Designing an antibody Fv against a RelE/StbE family toxin

This site poses a problem of mixed chemistry: a helix rich in arginine and lysine lies beside strands bearing aromatic and aliphatic side chains, and one binder must accommodate both. The target is a type II toxin-antitoxin mRNA interferase toxin of the RelE/StbE family, from a Patescibacteria bacterium.

Target sequence: MSYKLYLTRRVHKDLRSIPKDTKKHINKAISNLHGNPLPHNSKKIQNIDDYYRIRIRNYRIIYHFKKQIVTITIVKIQHRKDVYKNFP

Starting Fv: VH: DVQLVESGGGLVQPGGSRKLSCAASGFTFSKYDMHWVRQAPEKGLEWVAYISYDGDDKYYADTVKGRFTISRDNPKNTLFLQMTSLRSEDTAMYYCAREEFLDDPDDDFLDVWGAGTTVTVSS VL: DIQLTQSPASLAVSLGQRVTISCRASESVRALHVNYLQWYQQKPGQPPKLLIYAASNLASGVPARFSGSGSGTDFSLNIHPVEEDDIAMYFCQQTLKYPLTFGGGTKLEIK

Predicted structure:
């Protein structure tokens, strides 16, 4: 089964700040969801139905997937790094 | 003191061209994503086009793709809509609108609108 | 494309009454915990003005008699008590996906 992919407006904005080389890897990982919506590196997000995440380098790709729905929606790309979780 | 002022509307023949301008003042224009939204007489609102704060990303409604081009001149605080191959269906009041800041998903809305400029396409 | 269907298309009410305007989306406008759904007011001869963002947040300077509710595909704008100043068109808008879309509008009149 082949799913349609959609990137939300939020994701288009998230991609602006991502380095070109990393963006290439992210786009490839998103594209692969087309034929394999639950790859080995995907995890279900707790406490919210039908959301999953994939790690690519220092980023998490969050997407909505439900078997009965023909479209996979990429909803957020976030940096995994807790930059400056330091104390004074 | 935040203000958007559209200009460049008027009467145009079908198949003609027109460039709309939107002058921004009272805020740092180059930090805001911008939109064009139109409203035909006695009809609702239709989103037309989007441009990112730096001009690198542009999106269009299917009804105007290939015919309209959104652009911006950040040093001059001006947003543009170049319209070509105009049709009677393009007759509308055209509004420019500012999208709120990028850093908060709850701010994904049009908070400042201009008064609009009218484009009339008649044969 | 996400279609937004507003109801009713128009209504007339007495001053002081409650108005509820419905907006239904053809697919969810929620991603994670955020509903990408706004409400705008457009008075005669004026551009639209933001009332509510993210379904339920009141925009700055908007009177507390306006409120928004709903999630996913079903949303409501409430006005109570209705005042003379509320004569306008009301539009919902989604900003989750391109193209951005508006509802068809609801005309509010005072009897």
């Amino acid at each position: 089964m082949s799913y349609k992919l959609y990137l939300t407006r939020r994701v288009h904005k998230d991609l602006r700040s991502i380095p070109k080389d990393t963006k290439k890897h992210i786009n490839k990982a998103i594209s692969n969801l087309h034929g394999n919506p639950l790859p080995h590196n995907s995890k279900k997000i707790q406490n919210i139905d039908d959301y999953y995440r994939i790690r690519i380098r220092n980023y998490r790709i969050i997407y909505h997937f439900k078997k009965q729905i023909v479209t996979i929606t990429i909803v957020k790309i976030q940096h995994r790094k807790d930059v400056y979780k330091n104390f004074p | 003191d935040v203000q958007l002022v559209e200009s460049g509307g008027g009467l145009v023949q079908p198949g003609g061209s027109r460039k709309l301008s939107c002058a921004a003042s009272g805020f740092t224009f180059s930090k805001y994503d911008m939109h064009w939204v139109r409203q035909a007489p006695e009809k609702g609102l239709e989103w037309v086009a989007y441009i990112s704060y730096d001009g690198d990303d542009k999106y269009y409604a299917d009804t105007v793709k290939g015919r309209f081009t959104i652009s911006r001149d950040n040093p001059k605080n001006t947003l543009f809509l170049q319209m070509t191959s105009l049709r009677s269906e393009d007759t509308a009041m055209y509004y420019c609108a500012r999208e709120e800041f990028l850093d908060d998903p709850d701010d994904d809305f049009l908070d400042v609108w201009g008064a609009g400029t009218t484009v009339t396409v008649s044969s | 494309d996400i279609q937004l269907t507003q109801s009713p298309a128009s209504l007339a009410v007495s001053l002081g009454q409650r108005v509820t305007i419905s907006c239904r989306a053809s697919e969810s406008v929620r991603a994670l915990h955020v509903n990408y759904l706004q409400w705008y007011q457009q008075k005669p001869g004026q551009p639209p003005k933001l009332l509510i963002y993210a379904a339920s947040n009141l925009a700055s300077g908007v009177p507390a008699r306006f409120s928004g509710s709903g999630s996913g595909t079903d949303f409501s704008l409430n006005i109570h008590p209705v005042e003379e100043d509320d004569i306008a068109m009301y539009f919902c808008q989604q900003t989750l996906k391109y193209p951005l879309t508006f509802g068809g509008g609801t005309k509010l009149e005072i009897k």

All structures and binding outcomes here are computed, and none were measured. Numbering is sequential along each chain. Binder residues are marked heavy or light, and all others are the target's. Each mutant is compared with the working design, the best so far.

1. Q: What would you expect from heavy P105S, light L32I and light L100Q together?

A: Expect much weaker predicted binding, with no reliable placement on the target. Originally, light L32 nestles among target I48, Y51, V75 and K76, light L100 rests against R9, and heavy P105 grazes R10. Altered branching or added polarity could spoil these fits, but no mutation is isolated.

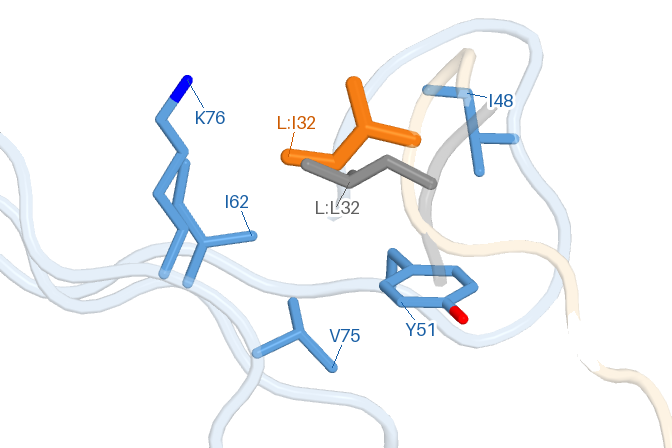
Light L32I near target I48, Y51, V75 and K76, with the old side chain gray, the new one orange and target residues blue. These views use one predicted model apiece and draw its polar contacts as dashes; a bond that most other predictions lack is treated as absent in the text.

2. Q: Could heavy Y53M with heavy D57L weaken the interaction?

A: Unlikely; predicted binding stays similar. In CDR-H2, methionine only brushes target R16, where tyrosine lay against it, and heavy position 57 trades a faint R16 contact for one with H12. New CDR-H3 contacts with R10 and K13 may compensate. The working design stays.

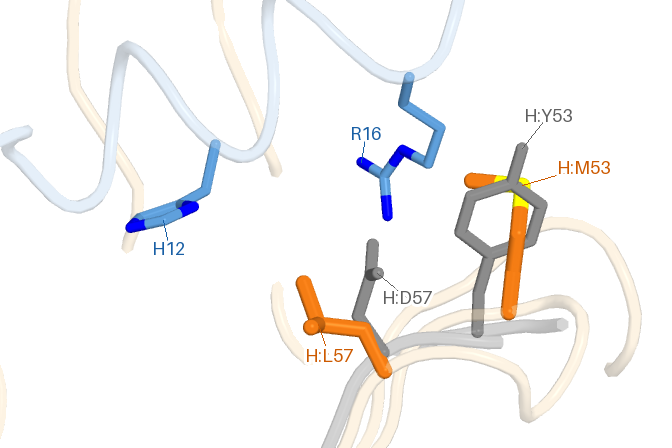
Heavy Y53M and D57L near target H12 and R16.

3. Q: What is the net effect of heavy E99Q?

A: A large predicted loss. Heavy E99, in CDR-H3, forms salt bridges with target R9 and K13, whereas the glutamine mutant has no dependable binding mode. Glutamine keeps the size but removes the charge, suggesting that these basic residues need an acidic partner.

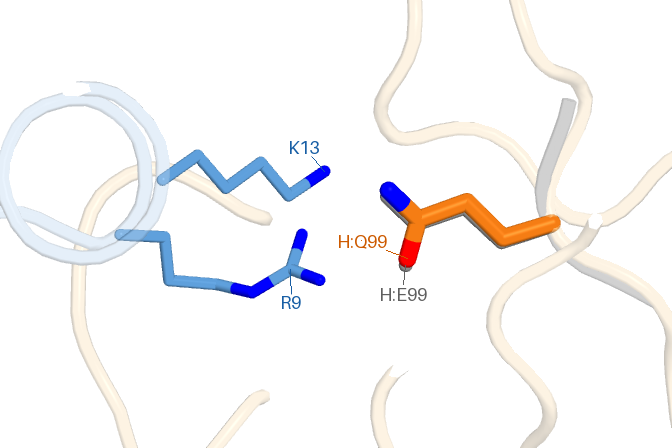
Heavy E99Q overlaid on the working design's pose, with target R9 and K13.

4. Q: If the working design acquires heavy Y50L and light T95A, which way does binding move?

A: Probably nowhere; the prediction stays flat. Heavy position 50 loses its hydrogen bond to target R16, while light A95 gains a backbone hydrogen bond to R9. Other contacts shift both ways, so the R16 bond seems dispensable in this combination. Neither mutation is kept.

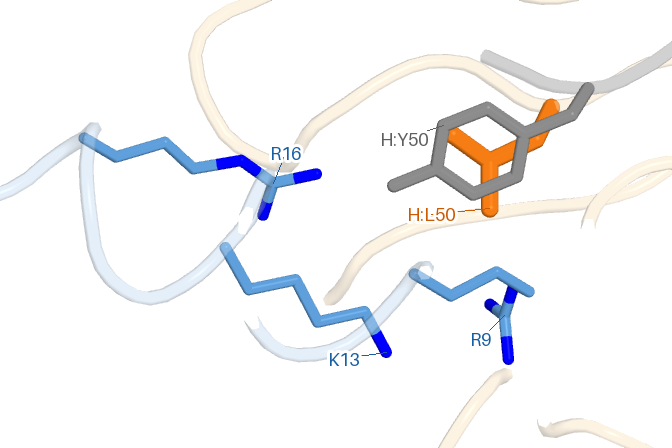
Heavy Y50L near target R9, K13 and R16.

5. Q: Do heavy L102N and light A31R make the association less stable?

A: Yes, far less stable in the prediction, which finds no convincing complex. Heavy L102 has no persistent target contact, but light A31, in CDR-L1, sits against target V75. A long, charged arginine may fit poorly there, though the paired mutation could contribute.

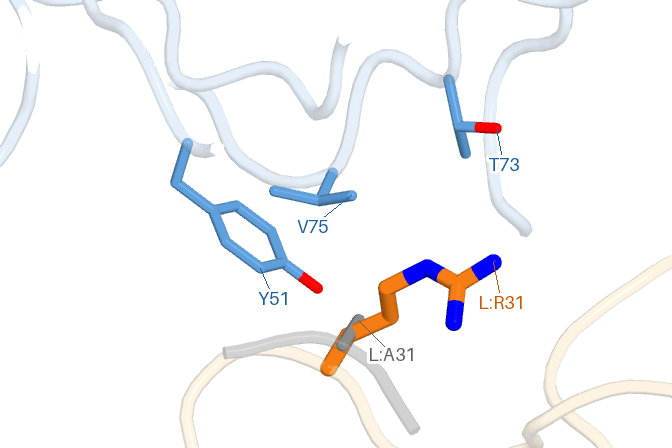
Light A31R near target Y51, T73 and V75.

6. Q: What happens when the binder carries heavy D33E and light Y98E?

A: Predicted binding deteriorates sharply, and the pose becomes uncertain. Heavy D33 pairs with target R16, while light Y98 lies against R9 and H12 and hydrogen-bonds to Y6 and R9. Glutamate lengthens the former and replaces the latter's ring, so negative charge alone seems insufficient beside this helix.

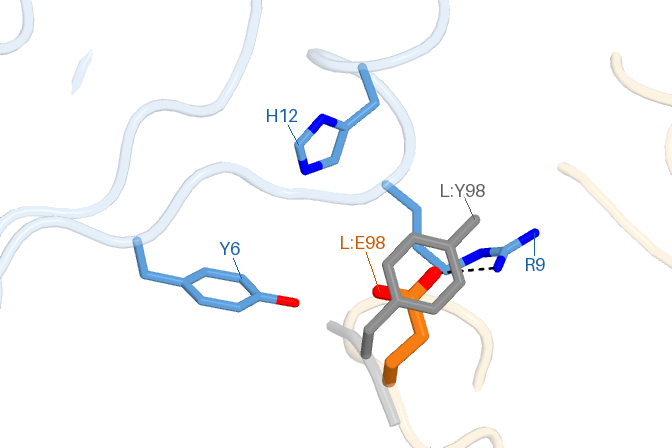
Light Y98E near target Y6, R9 and H12.

7. Q: What would you expect from light A31L with light T95A?

A: Expect much weaker predicted binding, without a trustworthy pose. Light T95 only skims target R9, and its mutation is tolerated in mutant 4, so suspicion falls on light position 31. Both leucine and arginine there accompany large losses, suggesting little room beside V75.

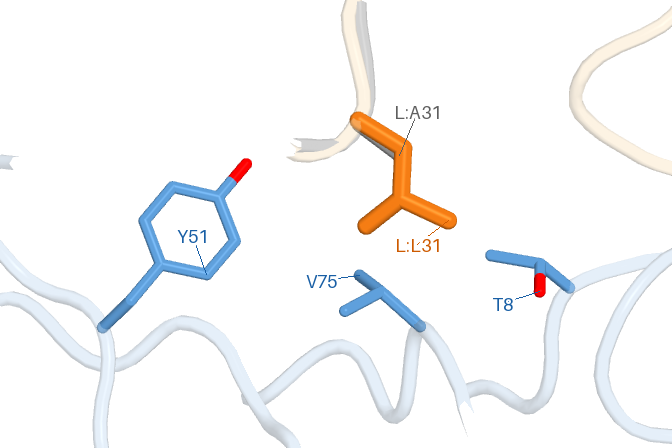
Light A31L overlaid on the working design's pose, with target T8, Y51 and V75.

8. Q: Could heavy E99D, light Y36D and light Y98N weaken the interaction?

A: Unlikely; modelled binding stays similar. Heavy D99 preserves the salt bridges to target R9 and K13, supporting the importance of charge. Light D36 adds a bridge to R10, and light N98 keeps its hydrogen bonds but leaves H12. Gains and losses may cancel, and nothing is carried forward.

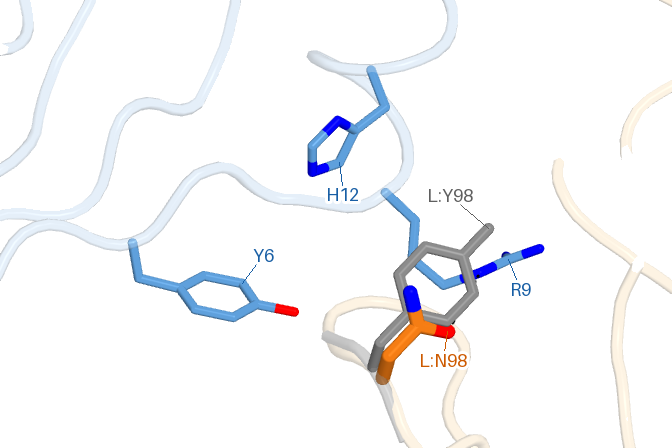
Light Y98N near target Y6, R9 and H12.

9. Q: What is the net effect of heavy E99H with heavy D108E?

A: A large predicted loss, leaving no credible docking. Both original acids bridge to target R9 and K13. Histidine removes a negative charge, echoing heavy E99Q, although the longer acid at heavy 108 may also interfere.

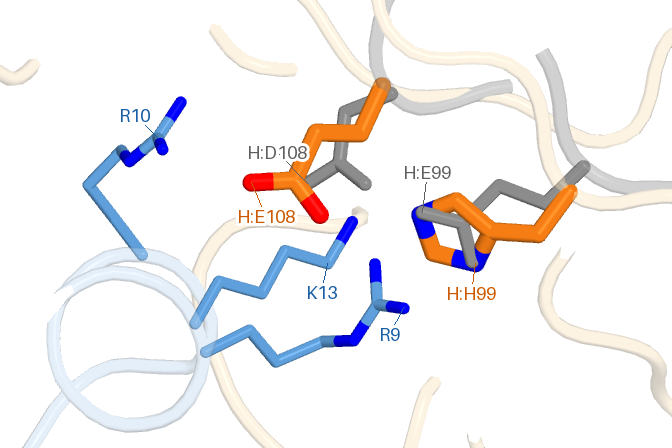
Heavy E99H and D108E overlaid on the working design's pose, with target R9, R10 and K13.

10. Q: With heavy Y59F and light L100Y, which way does binding move?

A: Steeply downward, the prediction suggests, with the pose unresolved. Heavy Y59 touches and hydrogen-bonds to target H12, and light L100 lies against R9. Phenylalanine removes the bonding hydroxyl, while tyrosine may crowd R9; this mutant cannot separate the effects.

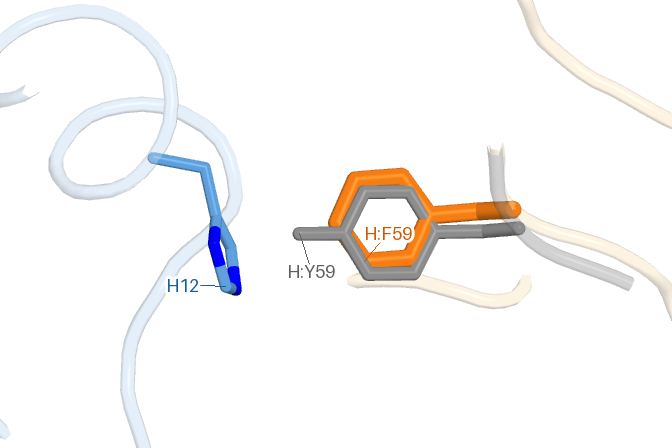
Heavy Y59F beside target H12.

11. Q: Do heavy D33H, heavy D108R and light L32Y make the association less stable?

A: Yes, much less stable as modelled, with no settled orientation. The mutations remove acids facing target R16, R9 and K13, put a positive charge beside the last two, and enlarge the leucine contacting I48, Y51 and V75. Any of these could hurt.

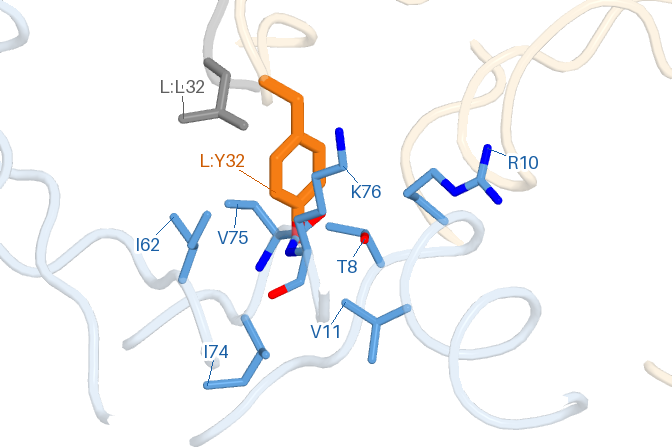
Light L32Y overlaid on the working design's pose, with target residues including I62, V75 and K76.

12. Q: What happens when the binder carries heavy H35Y?

A: Predicted binding deteriorates greatly, and no reliable complex emerges. Heavy H35, in CDR-H1, only grazes target R9, so lost contact explains little. The larger ring may disturb the neighboring acids that hold R9 and K13.

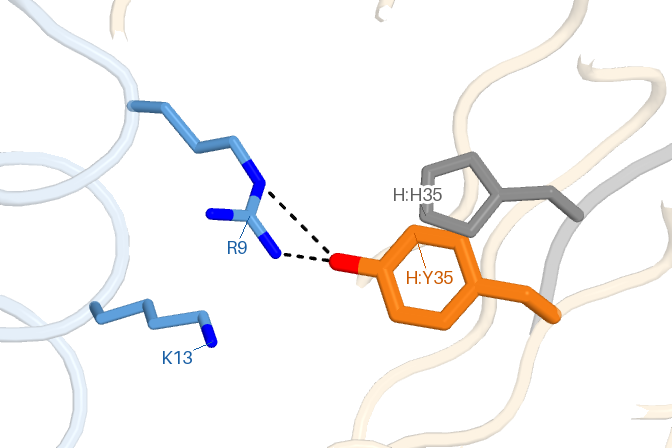
Heavy H35Y near target R9 and K13.

13. Q: What would you expect from heavy Y53K with light R30K?

A: Expect stronger predicted binding; this becomes the working design. Heavy K53 loosens the contact with target R16, and light position 30 still just brushes Y51. In CDR-H3, heavy F101 gains contact with R10 and K13, and heavy D103 bridges to R10. Mutant 2 gains these too without improving, so contacts do not fully explain the result.

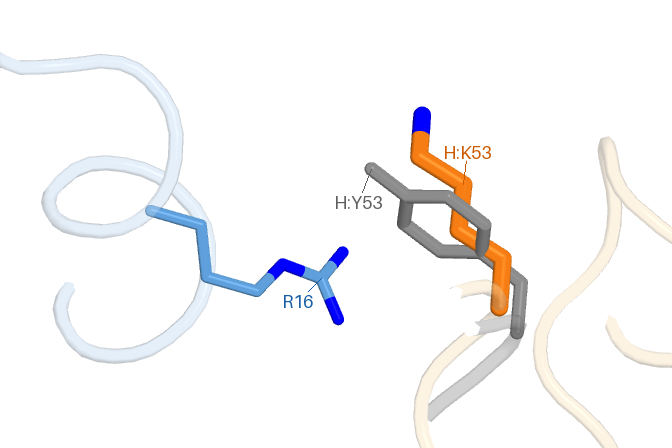
Heavy Y53K beside target R16.

14. Q: Could light K97L weaken the interaction?

A: Unlikely; it is predicted to strengthen it, and the mutation is kept. In CDR-L3, lysine contacts target Y6, whereas leucine reaches both Y6 and T8. A nonpolar side chain plausibly suits this strand edge and removes positive charge near a basic surface. The gain comes despite light Y98 losing its backbone hydrogen bond to Y6.

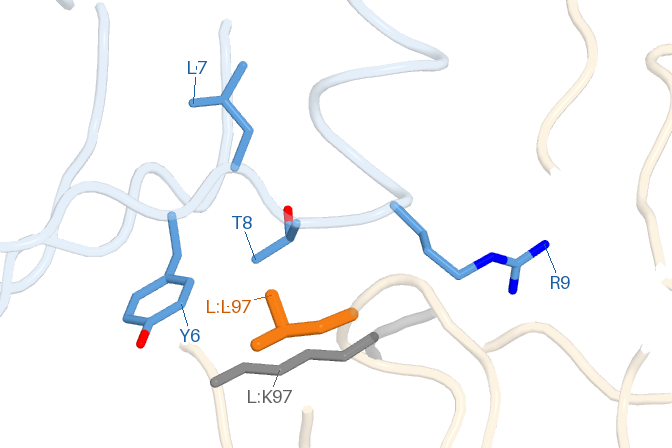
Light K97L near target Y6, L7, T8 and R9.

15. Q: What is the net effect of heavy Y59F, heavy D103E and heavy P105E?

A: A predicted net gain, and all three are carried forward. Heavy F59 stays against target H12 without the hydrogen bond, heavy E103 gives up the R10 bridge and grazes N86, and heavy E105 makes no lasting contact. These contacts do not explain the gain, though extra negative charge may help. The tolerance of heavy F59 points toward light L100Y as mutant 10's problem.

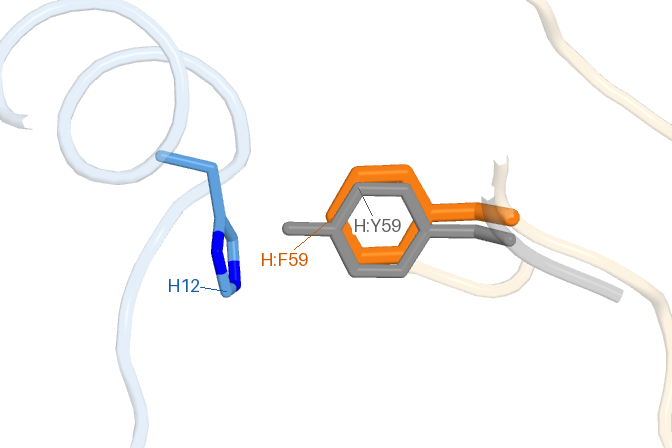
Heavy Y59F beside target H12.

16. Q: If the working design acquires light V29I, which way does binding move?

A: Probably nowhere; the prediction is level. Neither side chain at this CDR-L1 position steadily touches the target, so an extra methylene plausibly matters little. Valine stays.

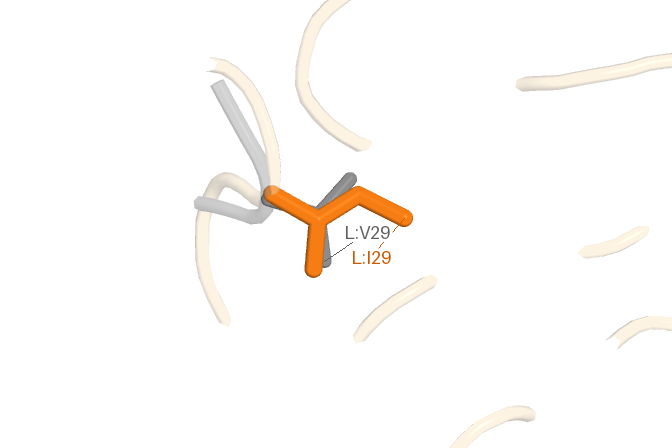
Light V29I, with no target residue close enough to draw.

17. Q: Do light T95S and light Y98N make the association less stable?

A: No, predicted stability is about the same, and neither is kept. Serine skims target R9 as threonine does. Asparagine loses H12 but retains the contact and hydrogen bond with R9, suggesting again that the ring is optional.

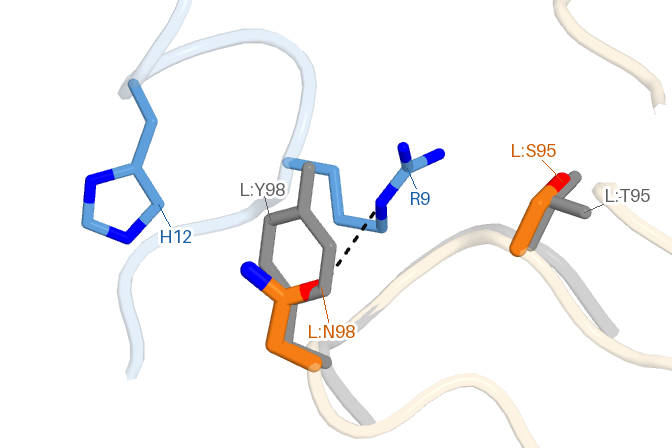
Light Y98N and T95S near target R9 and H12.

The best design overall is mutant 15, predicted to bind far better than the start. It carries heavy Y53K, Y59F, D103E and P105E, and light R30K and K97L.

Final Fv: VH: DVQLVESGGGLVQPGGSRKLSCAASGFTFSKYDMHWVRQAPEKGLEWVAYISKDGDDKFYADTVKGRFTISRDNPKNTLFLQMTSLRSEDTAMYYCAREEFLEDEDDDFLDVWGAGTTVTVSS VL: DIQLTQSPASLAVSLGQRVTISCRASESVKALHVNYLQWYQQKPGQPPKLLIYAASNLASGVPARFSGSGSGTDFSLNIHPVEEDDIAMYFCQQTLLYPLTFGGGTKLEIK

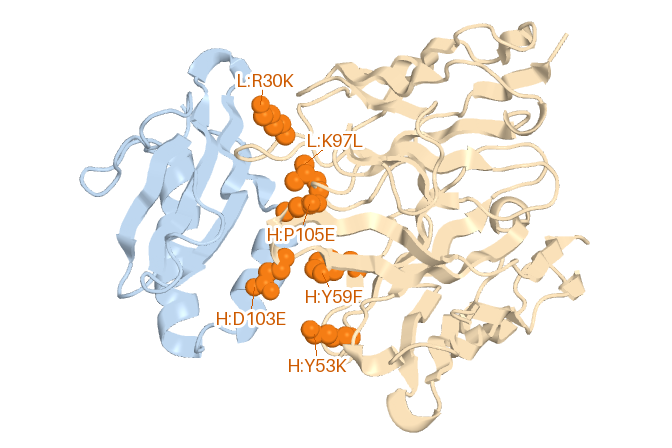
The final complex, with the target pale blue, the binder pale orange and side chains that differ from the start as orange spheres.

The predictions favor acids facing the target's basic helix. Heavy E99 and D108 hold R9 and K13, with aspartate also tolerated at heavy 99. In the final model, heavy D33 pairs with K13, heavy D57 with R16, and heavy D106 with R10 and K76.

They also favor closely fitted nonpolar side chains: small light A31 against V75, light L32 among I48, Y51 and V75, light L97 over Y6 and T8, and light L100 along R9. Light L96 anchors R9 backbone to backbone, a ring at heavy 59 covers H12, and light 98 accepts tyrosine or asparagine as a hydrogen-bonding partner for R9.

Avoid neutralizing heavy 99 or placing tyrosine at heavy 35. Evidence from combined mutations also cautions against enlarging light 31, replacing light L32 or L100, and altering heavy D33 or D108.